# Mutational Analysis of a Nanobody Directed at RsfS

The nanobody covers a surface of ribosomal silencing factor RsfS, from Candidatus Schekmanbacteria, where a loop, several strands and a helical region meet. The surface is largely hydrophobic, with polar groups that include a glutamate on one strand.

Target sequence: MQAVQFALDKKAEEPVVFDVRKFTSIADYFFICHGNSDRQVKAITENIIEQFKNTGIKHLSAEGFGQCTWVILDYSDVIVHVFRKEERDYYNLEGLWGDATRVKIATAKKQG

Starting nanobody: QVQLQESGGGLVQAGGSLRLSCAASEHSVNFYDMGWFRQAPGKEREFVAAINWNGGHTYYADSVKGRFTISRDNAKRTQYLQMSSLKPEDTAVYYCAARLPGPSPDRAEKYHYWGQGTQVTVSS

Computed backbone of the complex, before any changes:
Amino acid sequence: MQAVQFALDKKAEEPVVFDVRKFTSIADYFFICHGNSDRQVKAITENIIEQFKNTGIKHLSAEGFGQCTWVILDYSDVIVHVFRKEERDYYNLEGLWGDATRVKIATAKKQG
Amino acid sequence: QVQLQESGGGLVQAGGSLRLSCAASEHSVNFYDMGWFRQAPGKEREFVAAINWNGGHTYYADSVKGRFTISRDNAKRTQYLQMSSLKPEDTAVYYCAARLPGPSPDRAEKYHYWGQGTQVTVSS
Repeated sequence: MQAVQFALDKKAEEPVVFDVRKFTSIADYFFICHGNSDRQVKAITENIIEQFKNTGIKHLSAEGFGQCTWVILDYSDVIVHVFRKEERDYYNLEGLWGDATRVKIATAKKQG
Repeated sequence: QVQLQESGGGLVQAGGSLRLSCAASEHSVNFYDMGWFRQAPGKEREFVAAINWNGGHTYYADSVKGRFTISRDNAKRTQYLQMSSLKPEDTAVYYCAARLPGPSPDRAEKYHYWGQGTQVTVSS
């Protein structure tokens, strides 16, 4: 859940977490959110990386950071997807995971 | 664990056609993007084609664009590579692979599961 708060700090939109353990052995959870531009996607992604680094956690790998239209950060049990909104709609990963359990996101209404 | 098996390789004359198949052991393959890579002796493995989990997006290396067509049939847990207008340069071992969806279909290191490979030989 820390990734959700880190993304919201940079105004990531429509965060959702899927429990995918019944569907794949590669990861436990997918976190999906978007920014409205490639610059915002970059800002969201960099904040997630930096904040996890400050807690002693480093991603195993990253993908898509050069274009910042769809970025993936692999944190082992959690795979983070930061899309540009247009690409989120285009690739429709929420349709792929439609049968997966959505994990409830506990966030403050006033974003700090 | 998804196991992948290629078939359909063989010897074909230049200008000919061949259809490769990649069958998966489990229905869970339908949650994955699928790709084909090839490797000729003494060369690096190179990207050929990829198709996303629902078949709605396809990707091709420039060297095969217009000649090869990737498709998938999720009910059969199988993907296909239709190869046409084959050239001697297409001679290689062809590998099918699967990955969780991602923005870099051409990056072999992002793929989680691999088949054993099937030989395609194009004679002049």

All structures and changes in binding described here are computed predictions, not experimental observations. Numbering is sequential along each chain and follows no antibody scheme. Each mutant alters the nanobody and is compared with its parent, the reference, which is replaced only when a mutant improves on it.

## 1. R99N and P101S

In CDR3, R99 forms a salt bridge with target E63, and P101 rests against target W70, L93 and L96. This mutant's predicted affinity is far lower than the starting design's. It cannot be placed reliably; losing the charge pair, proline's rigidity, or both may be responsible.

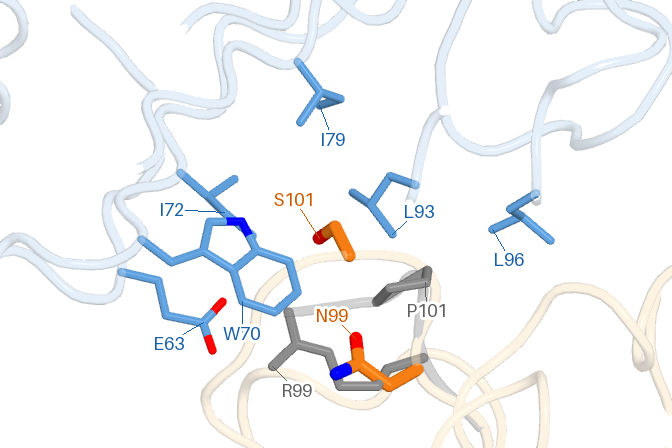
R99N and P101S laid onto the reference pose, with old side chains gray, new ones orange, and target residues, including E63, W70 and L96, blue. These views use one predicted model apiece and draw its polar contacts as dashes; the text counts only contacts that most of the models share.

## 2. R99A and L100F

Beside the salt-bridging R99, L100 lies against target I26, F30 and W97. Adding these mutations should make binding much weaker. The complex is uncertain, but lost charge and crowding by the ring are both plausible causes.

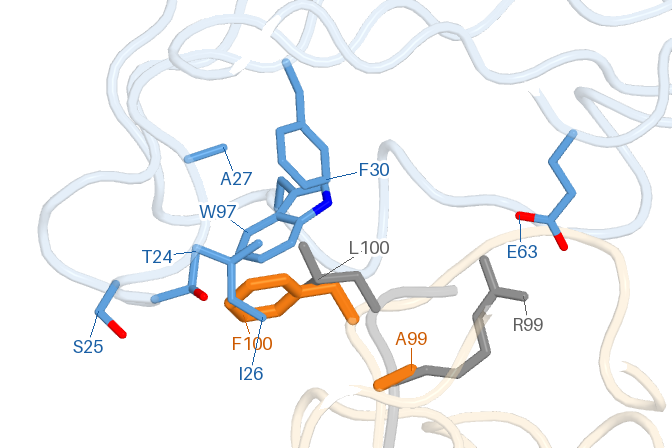
R99A and L100F laid onto the reference pose, near target I26, F30, E63 and W97.

## 3. W53I and Y113L

W53 in CDR2 touches target L96, while Y113 in CDR3 hydrogen-bonds to target S25 and touches I26. When both become aliphatic, the modelled complex is far weaker. No dependable arrangement emerges; either site may need a ring's broad face.

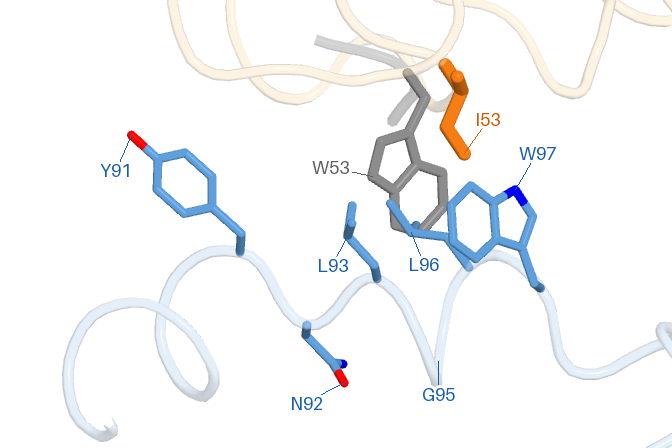
W53I near target L93, L96 and W97.

## 4. N30I and S104D

N30 in CDR1 grazes target L96, and S104 in CDR3 hydrogen-bonds to target E63 through backbone and side chain. The predicted verdict is an impaired binder. Its placement is unresolved, though aspartate could repel E63.

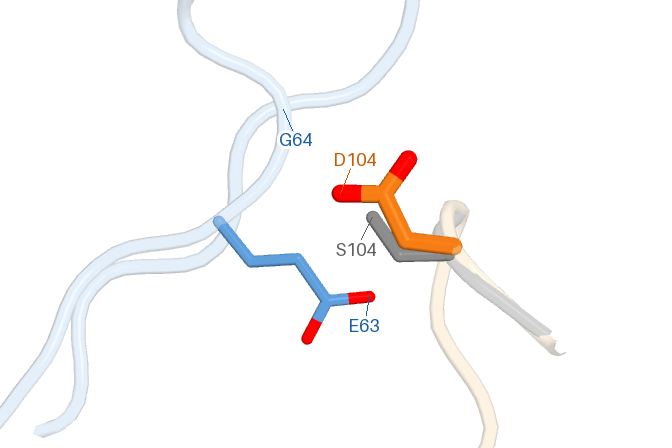
S104D beside target E63 and G64.

## 5. P101Y

P101, which meets target W70, L93 and L96, now changes alone. Computed affinity appears far lower. The mutant has no trustworthy pose, perhaps because tyrosine is too large or lets CDR3 lose its shape.

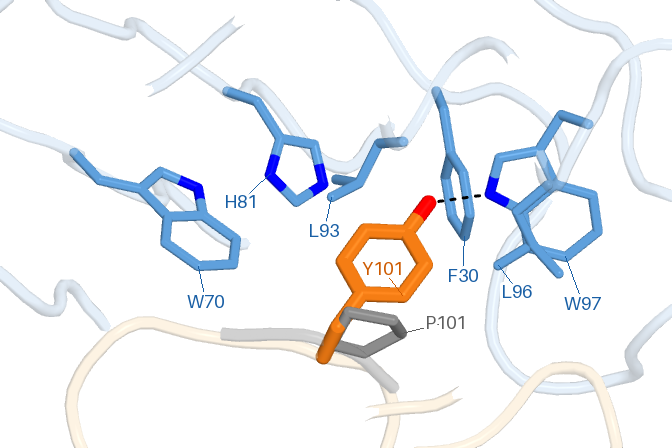
P101Y among target W70, H81, L93 and L96.

## 6. W53F

W53 leans on target L96. Substituting phenylalanine should tighten binding, and this mutant becomes the reference. F53 reaches target L93 as well as L96, while binder L100 trades target W97 for T24 and binder P101 leaves L96. The smaller ring may seat better, although these mixed changes give no clear explanation.

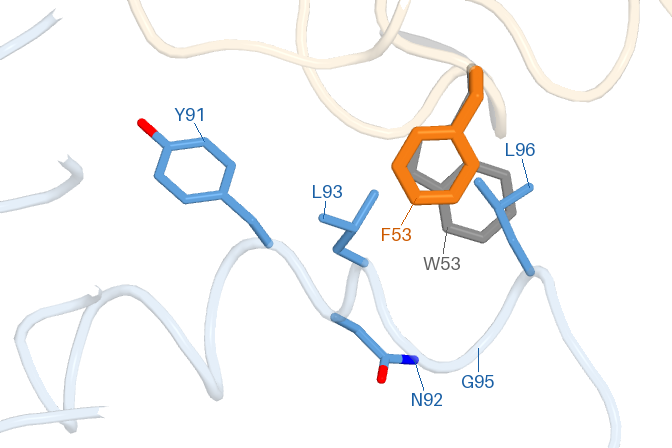
W53F beside target L93 and L96.

## 7. H57R

H57 in CDR2 lies against target Y90 and Y91, hydrogen-bonding to Y90. When arginine is introduced, the predicted complex is weaker. R57 touches both tyrosines but bonds to Y91, and binder L100 returns from target T24 to W97. A long, positive side chain may suit this site poorly.

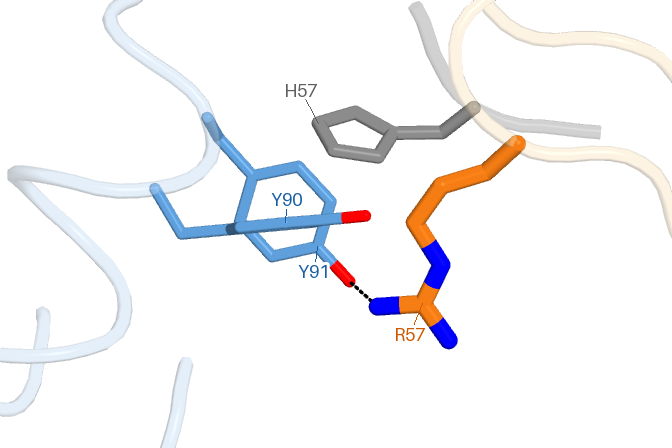
H57R beside target Y90 and Y91.

## 8. S28E and H57R

S28 in CDR1 only brushes target F23, while H57 meets target Y90 and Y91. This mutant is predicted to be a roughly equivalent binder and is not retained. E28 hydrogen-bonds to target T24 and S25, and R57 bonds to Y90. Since H57R alone is unfavorable, the glutamate's new bonds probably compensate.

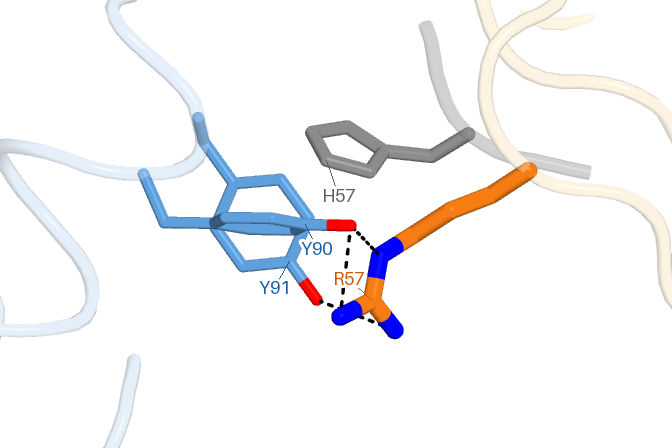
H57R in the double mutant, with target Y90 and Y91.

## 9. S28E, F53W and K110Y

S28 skims target F23, F53 touches target L93 and L96, and K110 in CDR3 contacts target E63 and bonds to the A62 backbone. Predicted affinity is higher, making this the reference, with tryptophan restored at 53. E28 bonds to the side chain and backbone of target S25, Y110 preserves lysine's contacts, and W53 touches only L96. Binder L100 and P101 regain target W97 and L96, respectively. E28 plausibly helps, but no mutation is isolated here.

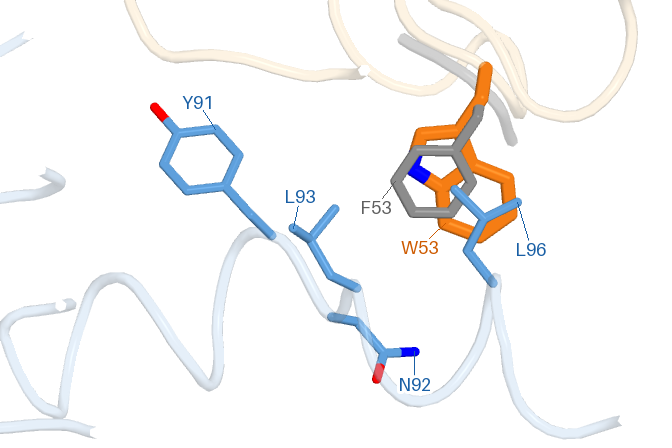
F53W near target L93 and L96.

## 10. F31W

F31 in CDR1 nestles among target F23, L96 and W97. Enlarging it should weaken binding. W31 keeps those partners, but binder L100 loses target W97 and binder P101 loses L96, suggesting that the bigger ring displaces CDR3.

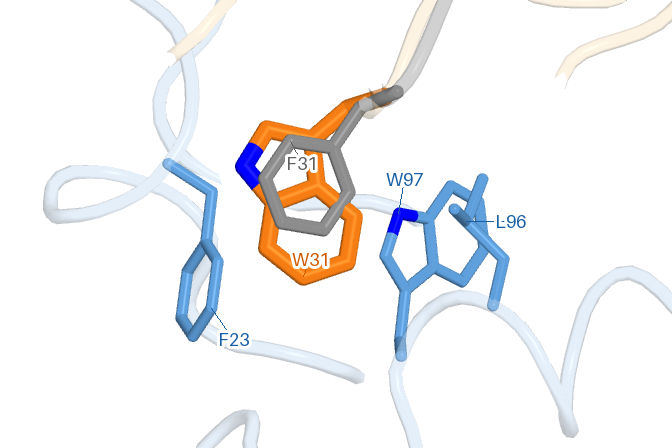
F31W among target F23, L96 and W97.

## 11. H57D and Y113F

H57 contacts target Y90 and Y91; Y113 contacts target S25 and I26. With both mutations introduced, the modelled complex is tighter, and the mutant becomes the reference. D57 keeps the bond to Y90 but leaves Y91, while F113 stays against I26 without bonding to S25. Aspartate may be a better hydrogen-bond acceptor, but the contacts neither explain the gain nor apportion it.

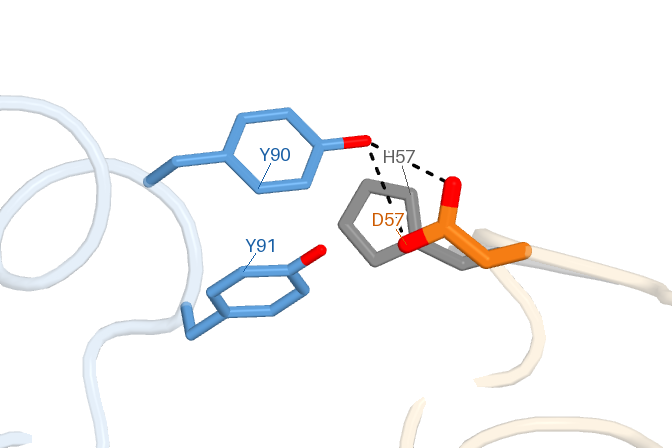
H57D beside target Y90 and Y91.

## 12. Y32E, L100G and Y110F

Y32 in CDR1 bonds to target T24 and touches I26, L100 meets target I26, F30 and W97, and Y110 meets target A62 and E63. The computed verdict is a severely impaired binder. Its geometry is uncertain, but stripping hydrophobic cover from around I26 is a likely cost.

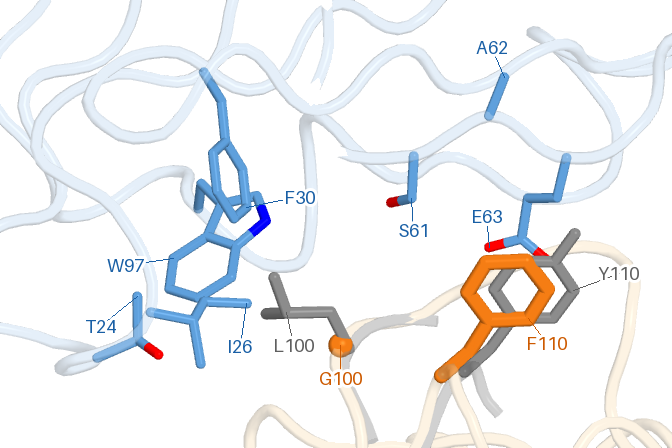
L100G and Y110F with target I26, F30, A62, E63 and W97.

## 13. S104A, H112Y and F113Q

S104 bonds to target E63, while H112 and F113, also in CDR3, touch target I26. Expected affinity is far lower. A104 keeps the backbone bond but lacks the hydroxyl's, Y112 still touches I26, and Q113 finds no lasting partner. Binder E28 also loses part of its hold on target T24 and S25. These losses probably combine.

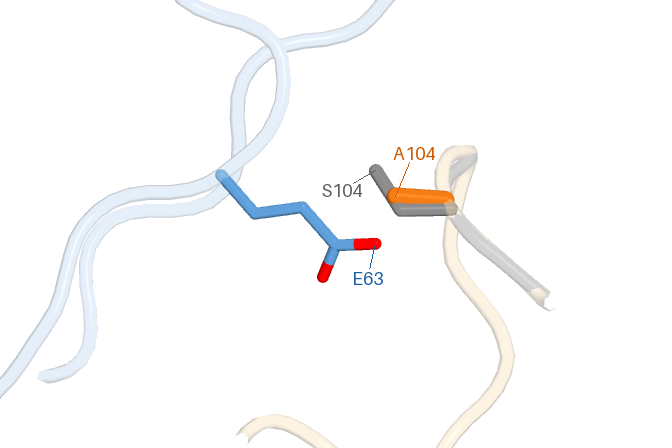
S104A beside target E63.

## 14. E28S, D57H and F113Y

E28 engages target T24 and S25, D57 target Y90, and F113 target I26. Reverting all three should make binding much weaker. Their original contacts return, and binder Y32 no longer lies against T24. Losing the glutamate's bonds may matter; K110Y, the only mutation left, evidently cannot supply the whole predicted gain.

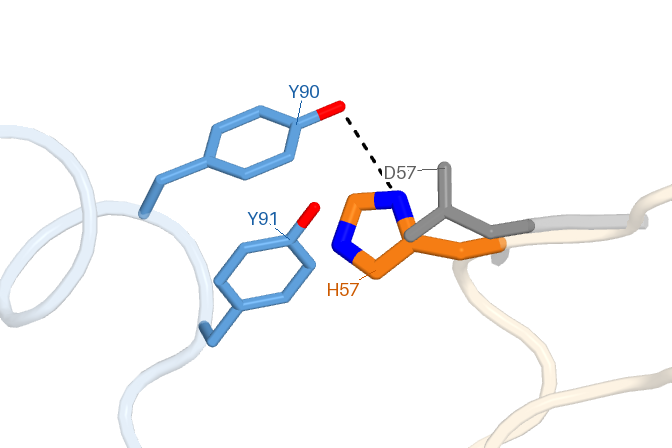
D57H beside target Y90 and Y91.

## 15. E28L, R99I and S104D

E28 bonds to target S25, while R99 and S104 hold target E63. When these mutations are introduced, the predicted complex is far weaker. No reliable structure results, but aliphatic side chains cannot make those polar bonds, and D104 may add repulsion.

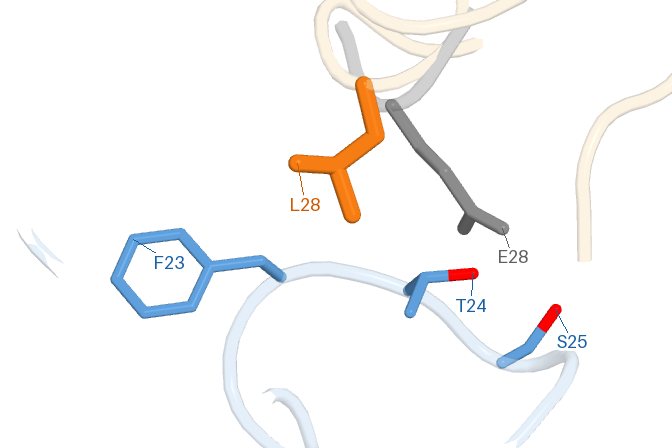
E28L laid onto the reference pose, near target F23, T24 and S25.

## 16. F31I, S104E and Y110H

F31 touches target F23, L96 and W97, S104 bonds to target E63, and Y110 to the target A62 backbone. The prediction is a greatly impaired binder. I31 keeps its partners, H110 bonds to E63 instead, and binder D57 loosens against target Y90. E104 bonds to the target G64 backbone but brings negative charge close to E63, a likely contributor.

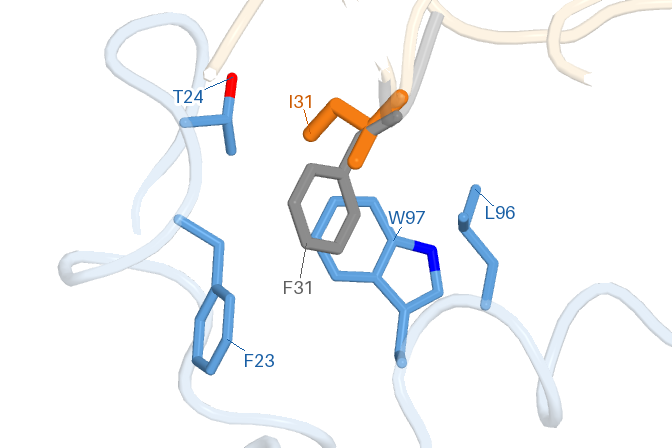
F31I among target F23, L96 and W97.

## 17. L100Y

L100 sits against target I26, F30 and W97. With tyrosine there, modelled affinity appears far lower. Y100 keeps I26 and F30, reaches target I72 and I79, and hydrogen-bonds to D74, but leaves W97. Burying a bulky, polar-tipped ring may cost more than the added contacts return.

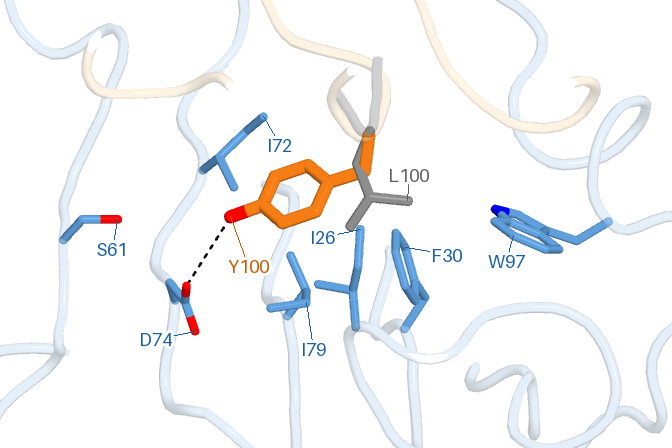
L100Y with target I26, F30, I72, D74, I79 and W97.

## The resulting design and the target's preferences

The best design is mutant 11, which carries S28E, H57D, K110Y and Y113F. It is predicted to bind far better than the starting nanobody, with moderate confidence in the modelled interface.

Final sequence: QVQLQESGGGLVQAGGSLRLSCAASEHEVNFYDMGWFRQAPGKEREFVAAINWNGGDTYYADSVKGRFTISRDNAKRTQYLQMSSLKPEDTAVYYCAARLPGPSPDRAEYYHFWGQGTQVTVSS

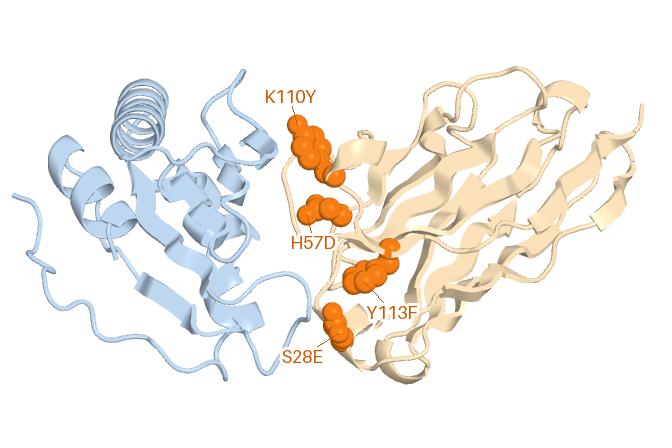
The final complex, with the target pale blue, the nanobody pale orange, and side chains that differ from the start as orange spheres.

The predictions favor a hydrophobic center of closely matched size: binder F31 against target F23, L96 and W97, binder L100 against I26, F30 and W97, and binder P101 beside L93. Larger aromatics are disfavored at all three. Around them, the better designs keep a ring at binder position 53 for target L96, and rings at 32, 112 and 113 for target I26.

Among the polar contacts, the predictions favor glutamate at binder position 28 for target T24 and S25, and binder R99 and S104 for target E63. Binder D57, facing target Y90, and Y110, facing the A62 backbone, also belong to the preferred combination. Arginine at 57 is best avoided, as are acids at 104 and loss of the charge at 99, although the evidence for D57, R99, S104, Y110 and F113 comes only from combined mutations.